Editing a minibinder against a polymerase beta nucleotidyltransferase domain protein

The target was a polymerase beta nucleotidyltransferase domain-containing protein from Candidatus Woesearchaeota.

Target sequence: MKHRYEVLDVFFNEPLEEHYFREIVRKTGISPNYVAKNLKSLESEELIYKEGKKGGLVLYSANRENLEFIRMKKAKNISLLINSGLVEAIAKALSPKAILLFGSYATGTDTEKSDIDIAVIVHHELEKKIEISKFERLLGRKISIEQISRFPSLSKEMKNGIVNGILLYGYLEAF

Starting binder sequence: SQEAMERIFLKKLAKLQKLMKAGNPKAKKIFFKLMRQVDRAYYKGKVSEQFYEEFRAEARASFAEYKASQ

All structures and binding outcomes here were computed, not measured.

With R60Y, binding was expected to decrease relative to the starting sequence. Arg60, on the binder's third helix, had formed a salt bridge with target Glu65. Tyrosine traded that charge for a bulky ring, but without a reliable pose the cause remained open.

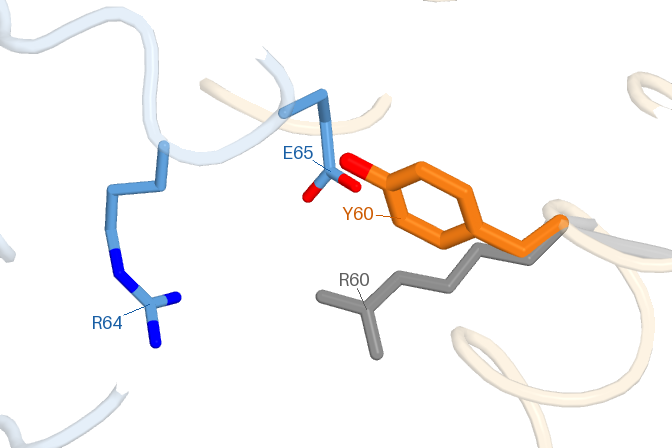
R60Y overlaid on the parent pose near target Arg64 and Glu65, with the old side chain gray, the new one orange and target residues blue. Here and below, any dashes link polar atoms that lie close in one sampled model; the text goes by what most predictions agree on, which may be fewer bonds.

M35H+R36N+R56F likely disfavored complex formation strongly. On the second helix, Met35 had rested against target Glu65, while Arg36 had lain against target Tyr49 and paired with Glu51. Third-helix Arg56 had sat near the like-charged target Arg64. The variant had no dependable placement, and no edit could be singled out.

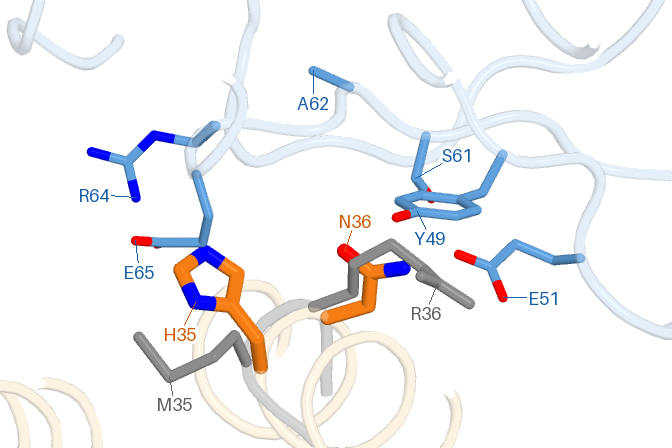
R36N and M35H overlaid on the parent pose near target Tyr49, Glu51 and Glu65.

For M35N+R36D+D39E, predicted affinity was lower than for the parent sequence. Binder Asp39 had touched target Leu16 and formed a salt bridge with Arg64. Aspartate at position 36 might have repelled target Glu51, but the pose was uncertain and the edits were inseparable.

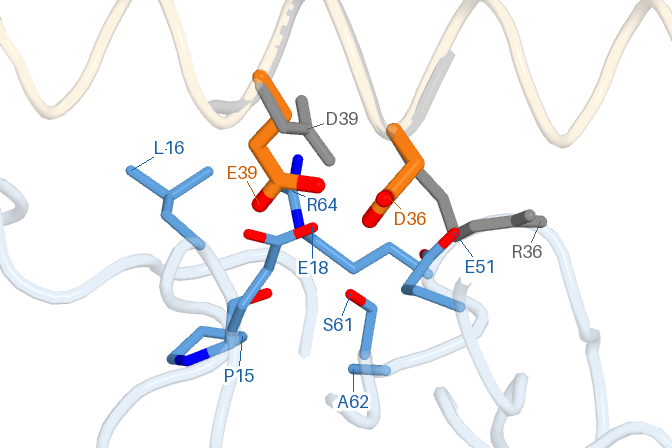
R36D and D39E overlaid on the parent pose near target Leu16, Glu51 and Arg64.

Introducing Y43K left predicted affinity about the same. Second-helix Tyr43 had packed against target loop residues Leu16, Glu17 and Glu112, hydrogen bonding to Glu17. Lysine formed a salt bridge with Glu17 instead, perhaps offsetting the lost packing. The edit was not kept.

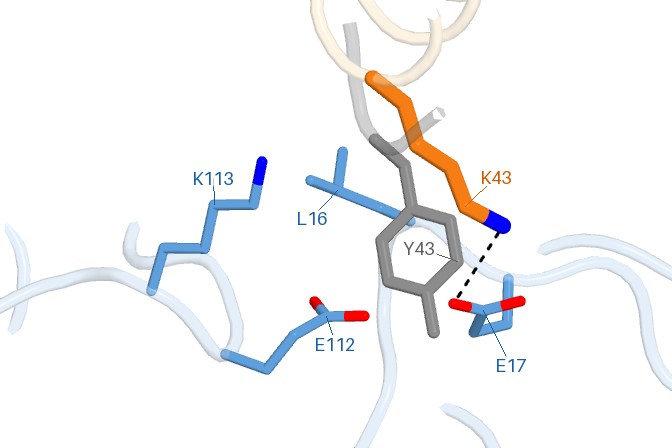
Y43K near target Leu16, Glu17, Glu112 and Lys113.

With R60N, binding was expected to fall sharply. Short, neutral asparagine could not reproduce arginine's salt bridge to target Glu65, but no trustworthy pose emerged to show whether that explained the drop.

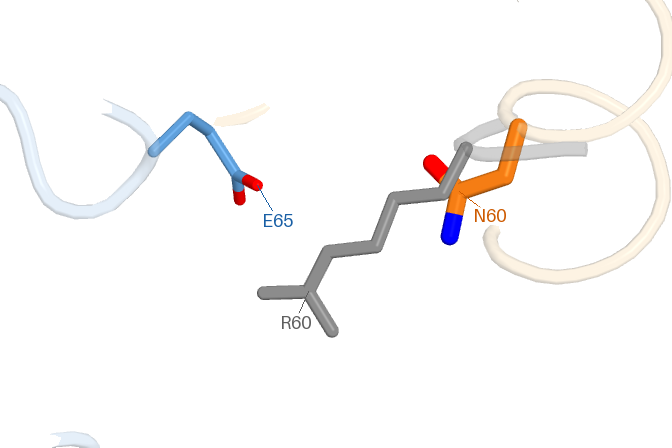
R60N near target Glu65.

F31R likely left complex formation unaffected and was not kept. Second-helix Phe31 had packed against target Glu65, and arginine preserved that contact while adding a salt bridge. Binder Arg56 also paired with Glu65, whereas Arg60 and Phe32 let go of it, suggesting an exchange of partners with no net gain.

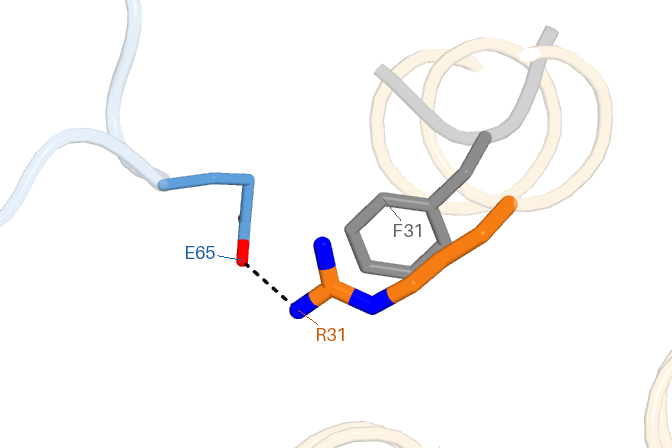
F31R near target Glu65.

For F32G, predicted affinity was higher, and this design became the parent sequence. Second-helix Phe32 had packed against target Tyr49 and Glu65. Glycine only grazed Tyr49, but binder Arg56 gained a salt bridge with Glu65. Removing the ring may have let the surfaces settle together, despite glycine's usual cost to a helix.

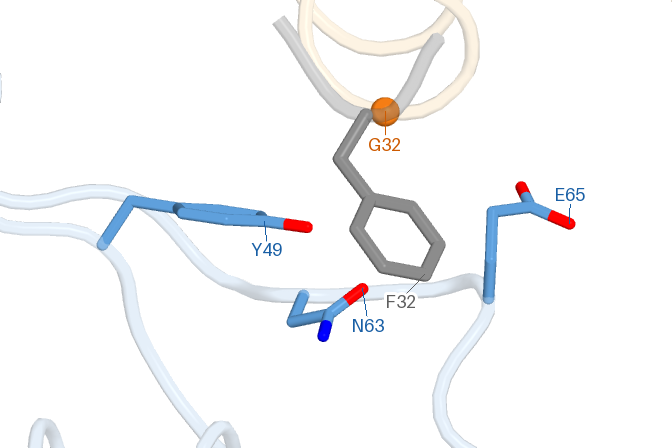
F32G near target Tyr49, Asn63 and Glu65.

Introducing M35F greatly lowered predicted affinity. In the parent sequence, Met35 only brushed target Glu65. A rigid ring may have fitted poorly where flexible methionine could adapt, although the variant gave no reliable pose to confirm this.

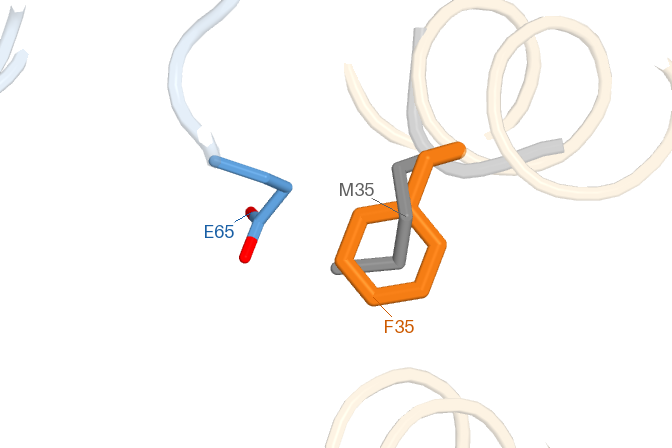
M35F near target Glu65.

With Y42D, binding was expected to decrease. Second-helix Tyr42 had packed against target Leu16 and Lys113, with a backbone hydrogen bond to Lys113. Aspartate kept only a faint touch on Lys113, and binder Tyr43 lost its hydrogen bond to target Glu17. The ring's broad surface apparently suited this spot better than a negative charge near the lysine.

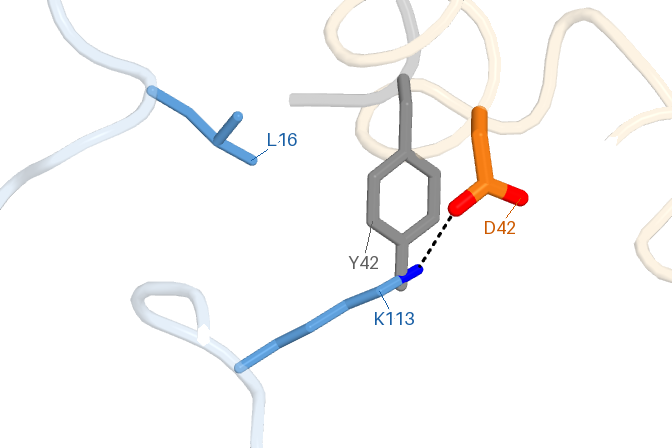
Y42D near target Leu16 and Lys113.

Y43L likely favored complex formation and joined F32G in the parent sequence. Leucine kept tyrosine's packing against target Leu16 and Glu17 but gave up the Glu112 contact and the hydrogen bond. A compact nonpolar side chain may have suited Leu16 and the carbon stem of Glu17 better than tyrosine or lysine.

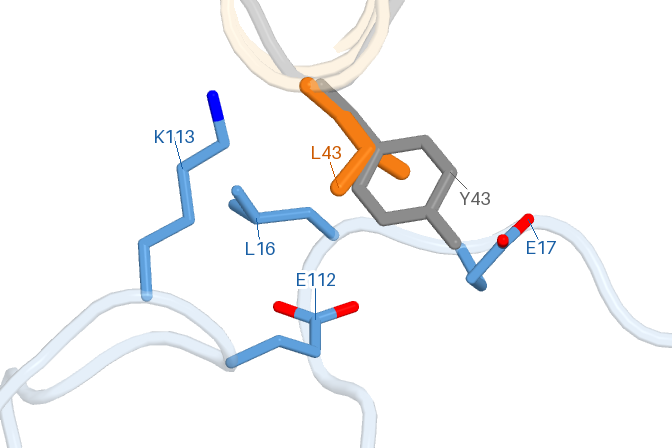
Y43L near target Leu16, Glu17, Glu112 and Lys113.

For R40E+L43I+R56L, predicted affinity was far lower. Second-helix Arg40 had paired with target Glu18, and Arg56 with target Glu65. The edits reversed one charge, removed the other and changed the shape facing target Leu16. Poorer charge matching was a plausible cause, but the pose was unresolved and no edit was isolated.

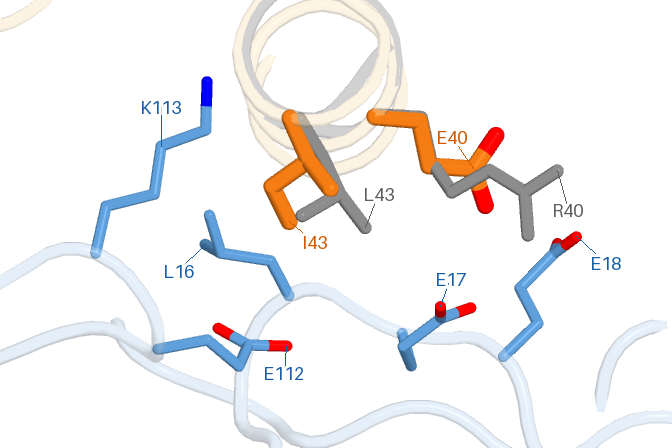
L43I and R40E overlaid on the parent pose near target Leu16, Glu17 and Glu18.

Introducing F31L lowered predicted affinity. Leucine made no persistent target contact, whereas phenylalanine, and earlier arginine, had both lain against target Glu65. The position seemed to need enough reach, rather than simply a hydrophobic group.

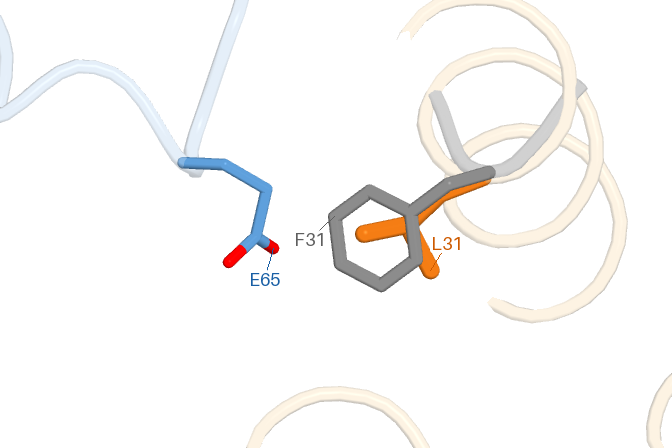
F31L near target Glu65.

With I30V, binding was expected to stay about level. Neither side chain at this second-helix position held a lasting target contact, so removing one carbon probably mattered little. The parent sequence kept Ile30.

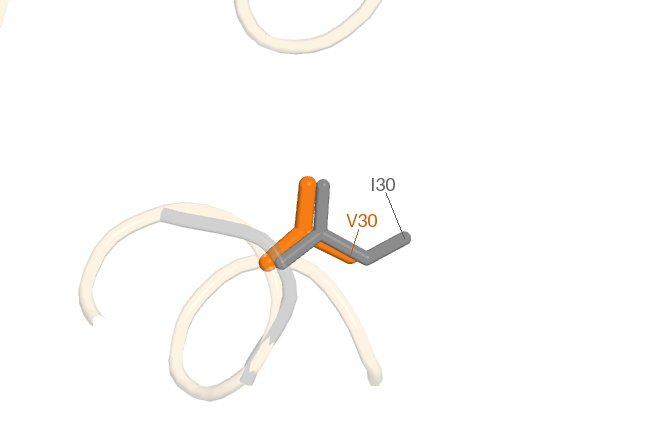
I30V, with no target residue close enough to be drawn.

F31V+R36W+L43V likely disfavored complex formation strongly. The binder shifted, and Trp36 left target Tyr49 and Glu51 to lie against Leu16, Glu17, Glu18, Ser61 and Arg64, hydrogen bonding to the Pro15 backbone. Val43 touched target Leu16 and Lys113, Val31 lost target Glu65, and Arg40 lost its salt bridge to target Glu18. The new contacts apparently did not compensate, though each edit's share was unknown.

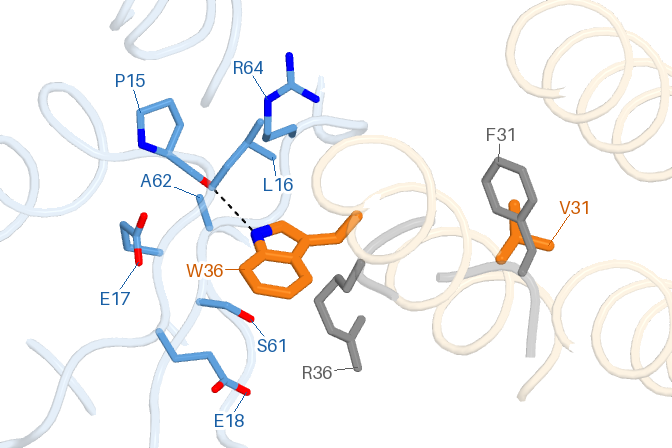
R36W and F31V near target Pro15, Leu16, Glu17, Glu18, Ser61 and Arg64.

For E54N+E58M+R60Q, predicted affinity was higher, and all three third-helix edits entered the parent sequence. Positions 54 and 58 had no sustained target contact before or after. Gln60 gave up the salt bridge and only skimmed target Glu65, while binder Asp39 came near that like charge. These contacts did not explain the gain. Removing two glutamates may have helped against an acidic surface, but no edit could be credited alone.

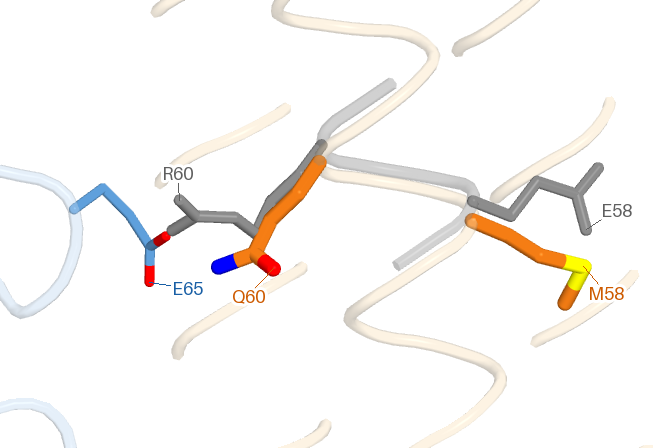
R60Q and E58M near target Glu65.

Introducing R36Q sharply lowered predicted affinity. Glutamine still packed against target Tyr49 and added a hydrogen bond to Ser61, but lost both the packing and the salt bridge with Glu51. A neutral hydrogen bond seemed a poor substitute for that charge pair.

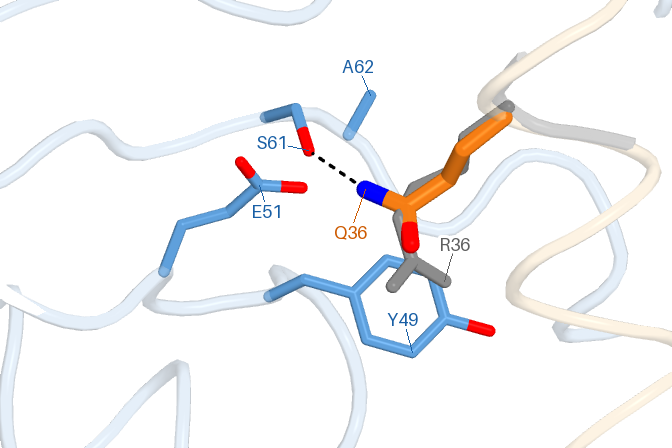
R36Q near target Tyr49, Glu51, Ser61 and Ala62.

With R36I, binding was expected to decrease steeply. Isoleucine lacked the length and charge with which arginine had engaged target Tyr49 and Glu51, which probably explained the loss, although no convincing pose was obtained.

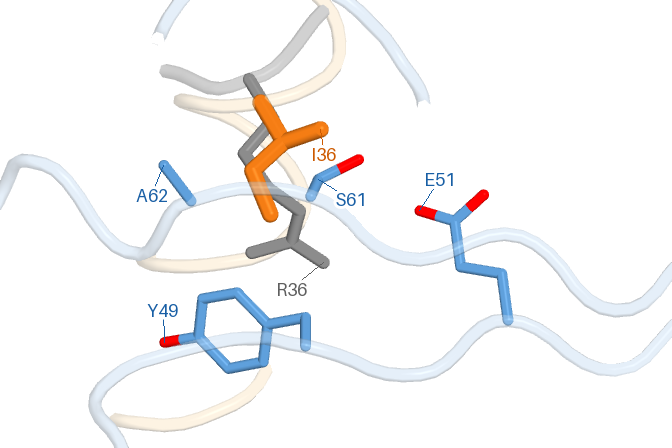
R36I near target Tyr49, Glu51, Ser61 and Ala62.

The best design was F32G+Y43L+E54N+E58M+R60Q. It had a confidently modelled interface and was predicted to bind far better than the starting binder.

Final binder sequence: SQEAMERIFLKKLAKLQKLMKAGNPKAKKIFGKLMRQVDRAYLKGKVSEQFYENFRAMAQASFAEYKASQ

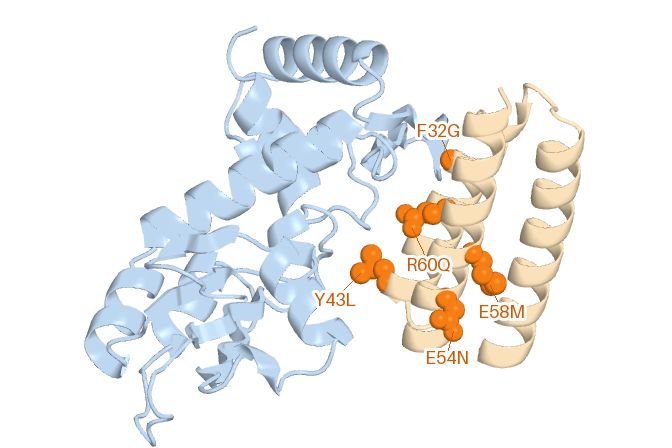
The final complex, with the target pale blue, the binder pale orange and side chains that differ from the start as orange spheres.

Overall, the predictions favored positive binder side chains facing the target's glutamates. Arg36, against target Tyr49 and Glu51 on the strands, had the clearest support, since every design replacing it fared worse. Binder Arg40 paired with target Glu18 and Glu51, Arg56 with Glu65, and Lys28 with Glu46, while binder Asp39 and Tyr52 held target Arg64. None of these five was tested alone.

Around target Leu16, the models preferred tyrosine at binder position 42 and leucine at 43. Near target Glu65, they preferred a far-reaching side chain at 31, flexible methionine at 35 and glycine over phenylalanine at 32. They disfavored neutral replacements for Arg36, aspartate at 42, leucine at 31 and phenylalanine at 35. Position 60 called for caution: tyrosine and asparagine were predicted to weaken binding, and glutamine appeared in an improved design only alongside E54N+E58M.